# Interface changes in a minibinder against a GreA/GreB C-terminal domain protein

The target is the transcription elongation factor GreA/GreB C-terminal domain-containing protein from Bacillaceae.

Target sequence: MSHKSYFAEQLQLIDTNFQELKSLYLSSTPLKERDQNFLSSYINELKSYLDIEVSGPIPKVFIGTKVTVMFDGDDDTEDYYICLPKQSDPDAGCISFLSPVGRQLLLRKVDDNVLLNTPAGSLPVTIKSITFAENLILQR

Starting binder sequence: MSEKEKLEKAYEELREAILKILEAFEDEIKELVKEGKDMSRIKEALRDFILGMDRIISVVENSKDEDLKKKALAFKLQKNNAKLMLKFI

Predicted complex (target, then binder):
Amino acid sequence: MSHKSYFAEQLQLIDTNFQELKSLYLSSTPLKERDQNFLSSYINELKSYLDIEVSGPIPKVFIGTKVTVMFDGDDDTEDYYICLPKQSDPDAGCISFLSPVGRQLLLRKVDDNVLLNTPAGSLPVTIKSITFAENLILQR
Amino acid sequence: MSEKEKLEKAYEELREAILKILEAFEDEIKELVKEGKDMSRIKEALRDFILGMDRIISVVENSKDEDLKKKALAFKLQKNNAKLMLKFI
């Protein structure tokens, strides 16, 4: 399956399940952090990617990508698989795009400096790579 | 209000209460970090909370009411947010 085909199917799935995903967003997002444009921003960015005729690397963190981050001041990296809620398993590094870490990584670009807000404090990270998560097969 | 509607409303209120509990965990962790205090107690509380969430999820998933079973995903997401908190402390 091509990356573009996968993302085209994802767009249709999100559109079909928009109200359910919005309800799940509200379930996982404290009032003080809620962004009324969260899902619409994602949809618009995904549409923009799908409109590009040229084949190339995945430009931004989307659902179904493996994101490699480097923690500033440390040579260590960590991989996050950004997934749909049903696929979420934090112990395996599979985090929902609706989770606190997933929300903060979503739509970021390679080389972005992201200040991850965690309960233990803010952790500055750099996005090192974004690749298609081959092990996260599109599921209906 | 029918009995089915009362039950669905009660589960929605539970979901909102759980979200507030997660916010309270975040706030307490921030205060403990700020004061340089030991994290052992809050880690244990988070582990206990995750176990409680497993029980709630089990009840919802085994419901004969198909609309109620759909709510299990929201509780699973909330549980996984608690797991992420535990991972970062």

All structures and outcomes here are computational predictions, untested by experiment.

## Contacts around target Pro119, Pro90 and Ser27

In trial 1, the binder is modified through I29T/F88L, and its predicted affinity falls relative to the parent (the best design so far, here the starting sequence). Binder Ile29 rests on target Pro119, and binder Phe88 on target Val101, Thr118 and Leu123. The variant cannot be placed reliably, perhaps because both changes remove nonpolar surface.

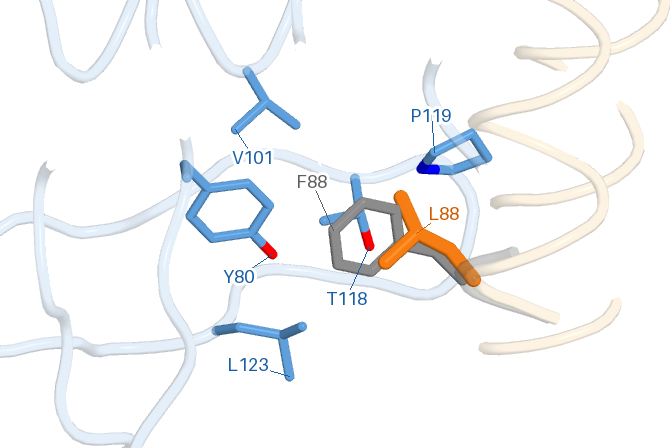
F88L overlaid on the parent's pose near target Val101, Thr118 and Leu123, with the old side chain gray, the new one orange and target residues blue. Only one of the repeated predictions is pictured each time, with dashes for its possible hydrogen bonds; the description keeps to bonds found in a majority of the models.

Next to the parent, the Q78E/L84D variant of trial 2 is predicted to bind worse. Binder Gln78 hydrogen-bonds to the backbone of target Ser27, and binder Leu84 lies against target Pro90. No dependable pose emerges, but losing an amide donor and partly burying new charges are plausible costs.

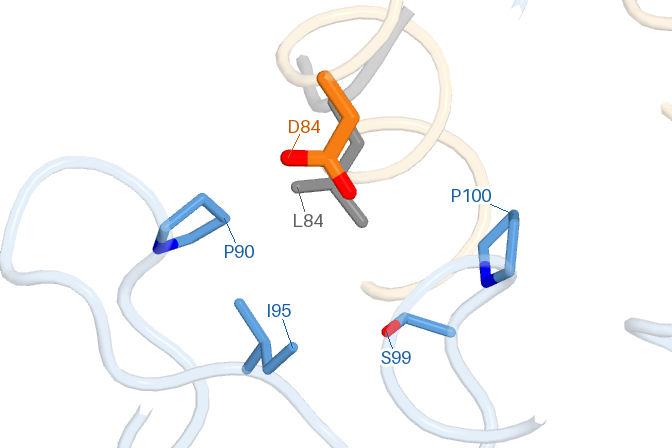
L84D with target Pro90, Ile95, Ser99 and Pro100.

For L19P/L77R in trial 3, the prediction is poorer binding. Binder Leu19 contacts target Ser27 and Ser28, and binder Leu77 contacts target Leu24. The variant's placement is uncertain; proline may disturb the binder's first helix, and arginine may suit a nonpolar neighbor poorly.

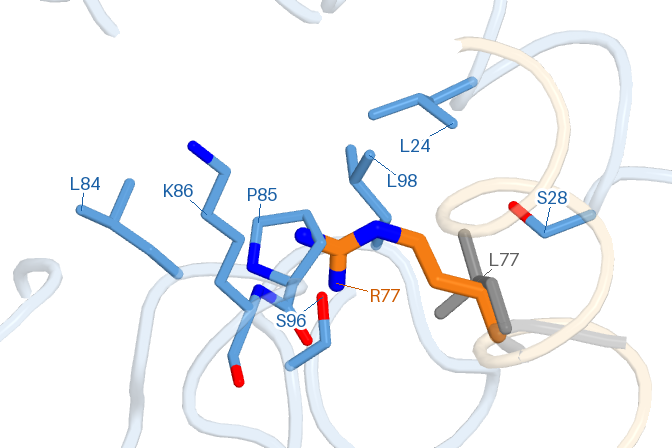
L77R overlaid on the parent's pose near target Leu24, Pro85 and Leu98.

Trial 4 considers E26M/V33L, which tends to worsen predicted binding. Binder Glu26 touches target Pro119 near the like charge of target Glu33, while binder Val33 meets target Ala120. Removing that repulsion might seem helpful, and without a reliable pose the contacts do not explain the loss.

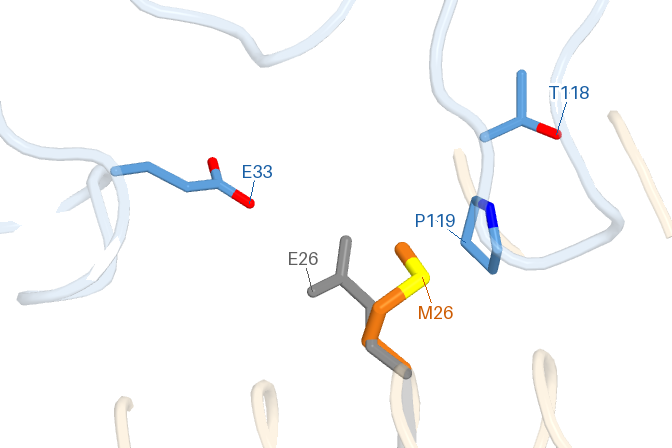
E26M overlaid on the parent's pose near target Glu33 and Pro119.

Introducing R15Y/V33F in trial 5 is expected to lower binding. Binder Arg15 and Val33 lie against target Ser27 and Ala120, respectively. Rigid aromatic rings may fit these sites poorly, although the new contacts cannot be assigned with confidence.

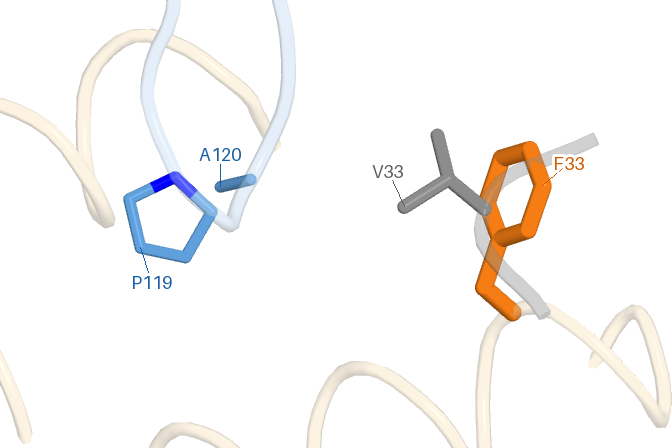
V33F with target Pro119 and Ala120.

Trial 6 modifies the binder through R15F/E26R, and its computed affinity falls. The changes replace the arginine beside target Ser27 and reverse the charge near target Glu33. Despite the potential attraction, no trustworthy pose supports a new salt bridge.

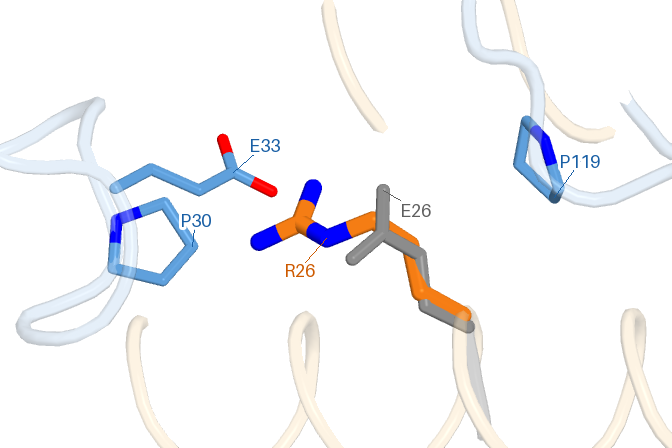
E26R overlaid on the parent's pose near target Pro30, Glu33 and Pro119.

Compared with the parent, the E23Y/A74L variant of trial 7 is predicted to bind about equally well. Binder Tyr23 contacts target Pro30 as glutamate does, and binder Leu74 settles against target Leu24 and Ser27, which alanine only grazes. The added contact brings no evident benefit, and neither change is kept.

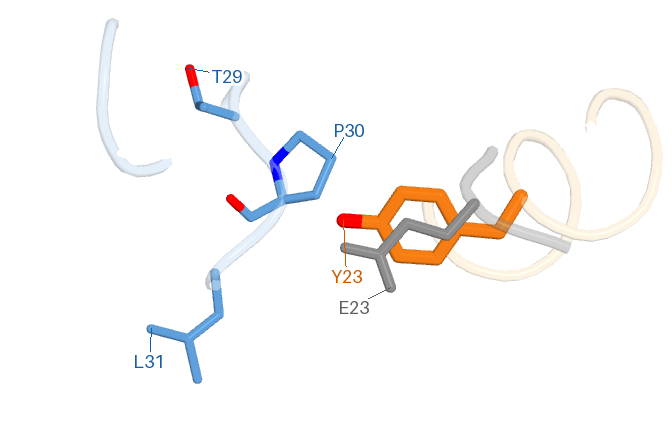
E23Y with target Thr29, Pro30 and Leu31.

The result for K30M/N81T in trial 8 is poorer predicted binding. Binder Lys30 sits near the like charge of target Lys32, and binder Asn81 rests on target Pro100. The variant has no well-defined pose, so any benefit of removing the charge cannot be separated from the possible cost of a β-branched threonine in a helix.

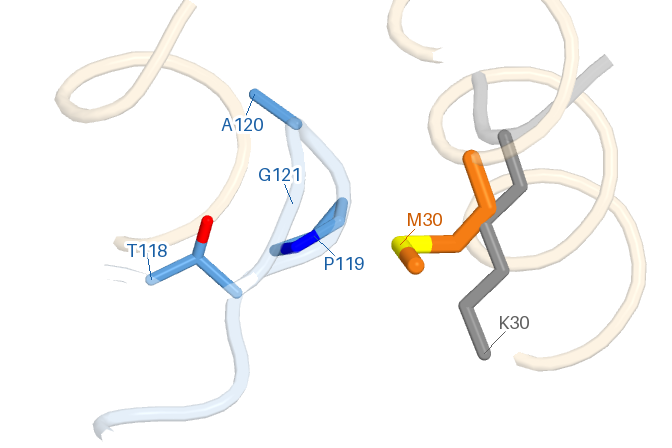
K30M overlaid on the parent's pose near target Thr118, Pro119 and Ala120.

## The target surface from Pro85 to Val101

Trial 9 considers K76F/K83R, which greatly improves predicted binding. Binder Lys76 has no persistent partner, whereas Phe76 lies against target Pro85 and Lys86. Binder Arg83 retains lysine's contact with target Pro90 and salt bridge to target Asp91, and also pairs with target Asp89, probably helped by its broad guanidinium group. Elsewhere, binder Arg15 gains a hydrogen bond to the target Ser27 backbone, and binder Leu84 reaches target Val101. Either change could drive the gain, and both enter the new parent.

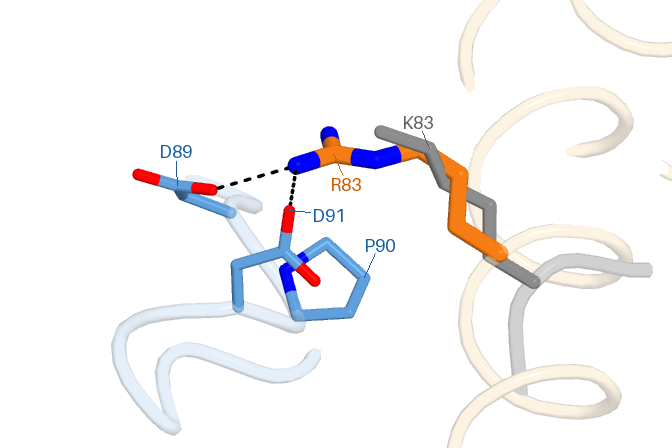
K83R with target Asp89, Pro90 and Asp91.

Introducing L77V/M85F in trial 10 sharply lowers modelled binding. In the parent, binder Leu77 touches target Leu24 and Leu98, and binder Met85 touches target Pro119. The variant cannot be positioned reliably; valine may be too short, or phenylalanine too bulky.

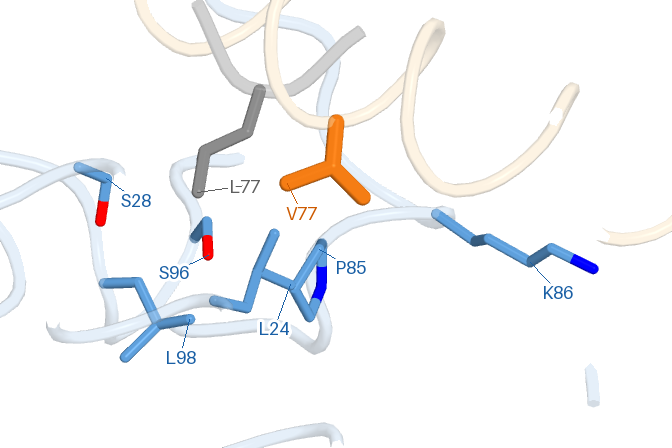
L77V overlaid on the parent's pose near target Leu24 and Leu98.

In trial 11, the binder is altered through L77D/L84F, and its predicted affinity falls steeply. Binder Asp77 trades contact with target Leu24 and Leu98 for a hydrogen bond to target Ser28. Binder Phe84 keeps leucine's contact with target Val101 and adds target Tyr80, Pro90, Ile95 and Pro119. However, binder Ile29 loses target Pro119 and binder Phe88 loses target Val101, suggesting that the ring may displace its neighbors.

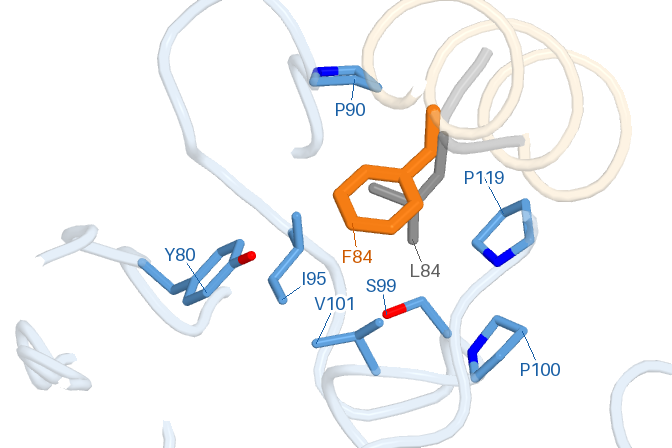
L84F with target Tyr80, Pro90, Ile95, Val101 and Pro119.

Next to the parent, the E23D/L84E variant of trial 12 is predicted to bind far better. Binder Glu23 only brushes target Pro30, whereas Asp23 forms a salt bridge with target Lys32. Binder Glu84 preserves the contact with target Val101 while hydrogen-bonding to its backbone and to target Ser99. These partners may offset the cost of burying a carboxylate, and the shorter aspartate of trial 2 may not reach them. Binder Arg15 also moves its hydrogen bond to target Ser23, and binder Leu19 gains contact with target Ser27 and Thr29. Both changes are carried forward, their separate contributions unresolved.

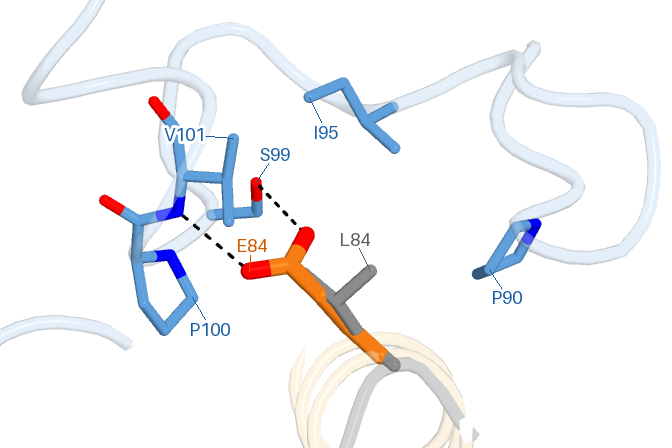
L84E with target Ser99, Pro100 and Val101.

## The target helix around Leu24 and Ser27

For A74E/Q78S in trial 13, the prediction is much poorer binding. Binder Glu74 contacts target Leu24 and Ser27 more fully than alanine does, but binder Ser78 appears too short to keep glutamine's hydrogen bond to the target Ser27 backbone. The bond from binder Arg15 to target Ser23 also disappears.

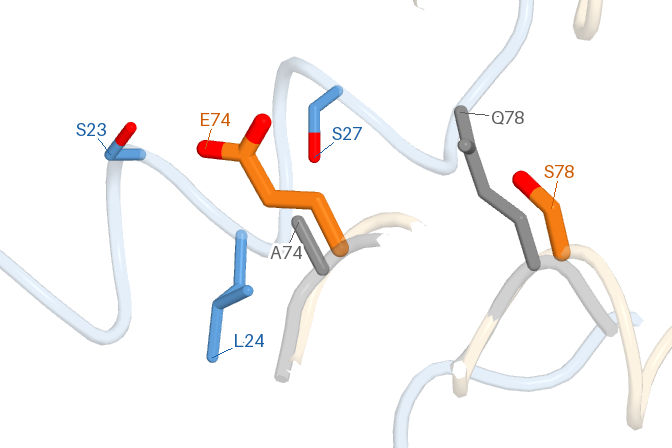
A74E/Q78S with target Ser23, Leu24 and Ser27.

Trial 14 considers L19E/E84I, which tends to worsen computed binding. Binder Glu19 gives up leucine's contacts with target Ser27, Ser28 and Thr29. Binder Ile84 touches target Pro90 and Ile95 but cannot reproduce glutamate's hydrogen bonds. A new salt bridge between binder Lys70 and target Glu20 apparently fails to compensate.

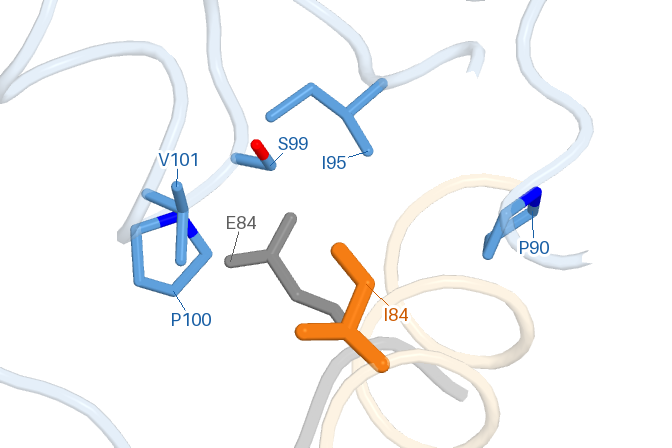
E84I with target Pro90, Ile95, Ser99 and Val101.

Introducing K30E/L77M in trial 15 is predicted to lower binding. In this parent, binder Lys30 hydrogen-bonds to target Asn117 and lies along target Pro119; glutamate merely grazes the proline. Binder Met77 retains target Leu24 and Leu98 but exchanges Ser28 for Pro85, and binder Asn81 loses its hydrogen bond to target Ser28. The lost polar contacts may account for the decline.

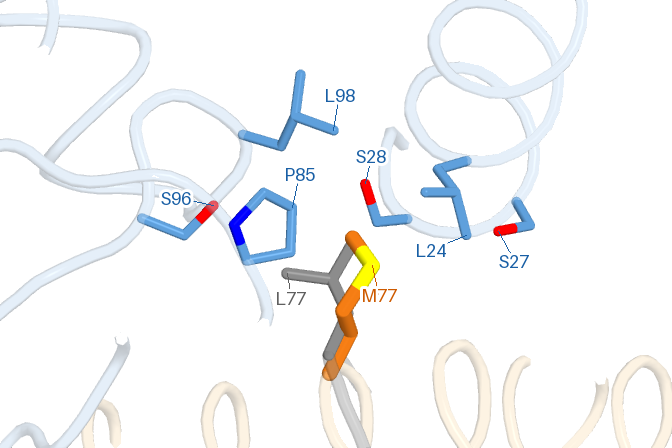
L77M with target Leu24, Ser28, Pro85 and Leu98.

## The target's Pro90 and Pro119 regions and Val101

Trial 16 modifies the binder through E26M/R83Q, and its modelled affinity drops sharply. Binder Met26 leaves target Pro119 and only skims target Ser27. Neutral binder Gln83 loses the salt bridges to target Asp89 and Asp91 and the contact with Pro90. The binder shifts, pairing its Glu61 with target Lys86, which suggests that one or both replaced residues help set its position.

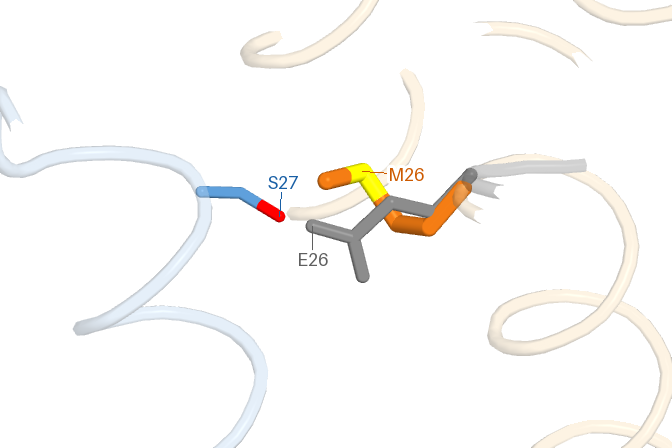
E26M near target Ser27, with the parent overlaid on the variant's pose.

Relative to the parent, the L73M/F88I variant of trial 17 is expected to bind far worse. Binder Met73 keeps leucine's contacts with target Leu24, Pro85 and Lys86. Binder Ile88 retains target Thr118 but loses Val101, Pro119 and Leu123, making the missing ring the likelier cause. Binder Asn80 and Asn81 also lose hydrogen bonds to the target's Ser88 backbone and Ser28, respectively.

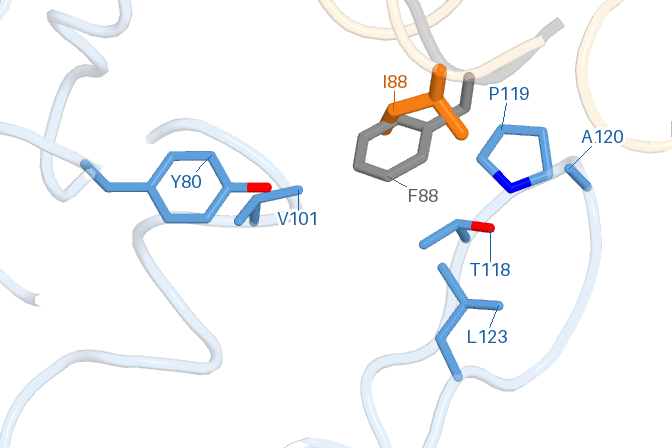
F88I with target Val101, Thr118, Pro119 and Leu123.

The result for K30Y/E84H in trial 18 is much poorer predicted binding. Binder Tyr30 loses the hydrogen bond to target Asn117 and scarcely reaches target Pro119. Binder His84 lies against target Pro90, Ile95 and Val101 without glutamate's hydrogen bonds, and binder Leu19 loses target Ser27 and Ser28. Ring contacts seem a poor substitute for these polar interactions.

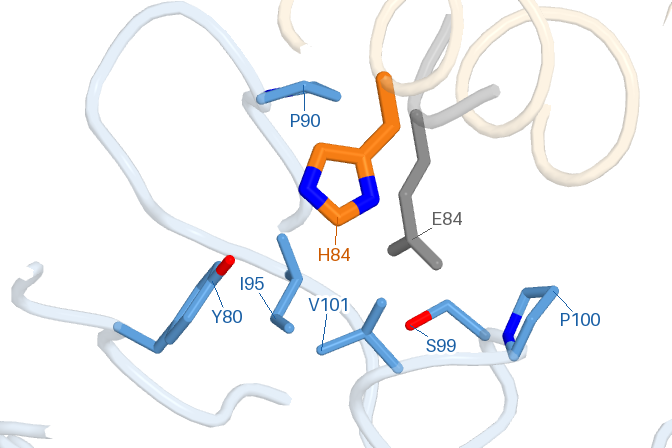
E84H with target Pro90, Ile95, Ser99 and Val101.

## The interface as a whole

The best design is that of trial 12, which carries E23D/K76F/K83R/L84E and is predicted to bind far better than the starting binder, with a confidently modelled interface.

Final binder sequence: MSEKEKLEKAYEELREAILKILDAFEDEIKELVKEGKDMSRIKEALRDFILGMDRIISVVENSKDEDLKKKALAFFLQKNNAREMLKFI

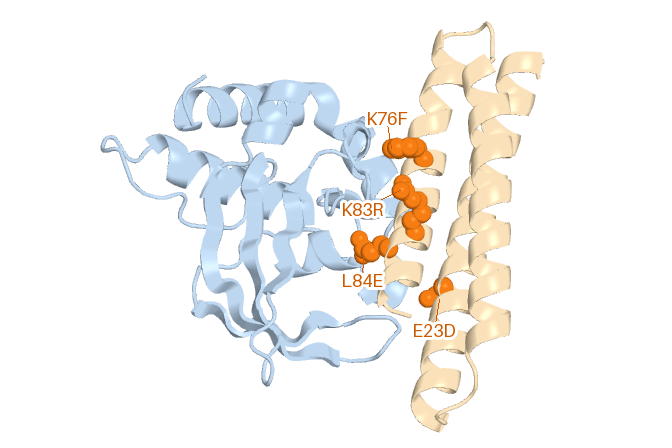
The final complex, with the target pale blue, the binder pale orange and side chains that differ from the start as orange spheres.

Because the changes come in pairs, preferences at single positions are inferences. On the binder's third helix, the predictions favor Arg83 facing target Asp89 and Asp91, and Glu84 bonding to target Ser99 and the Val101 backbone. They also favor nonpolar side chains nearby: binder Phe76 on target Lys86, binder Leu77 on target Leu24 and Leu98, and binder Phe88 across target Val101, Thr118, Pro119 and Leu123. The amides of binder Gln78, Asn80 and Asn81 supply hydrogen bonds to target Ser27, Ser88 and Ser28, respectively. On the first helix, the favored residues are Leu19 against target Ser27 to Thr29, an acidic Asp23 near target Lys32, and Lys30 reaching target Asn117.

The predictions disfavor variants that shrink binder Phe88, replace binder Leu77 or Leu19, neutralize binder Arg83, or trade the hydrogen bonds of binder Glu84 for bulk. They likewise give no support to replacing binder Glu26 or Lys30 merely because a like charge lies nearby.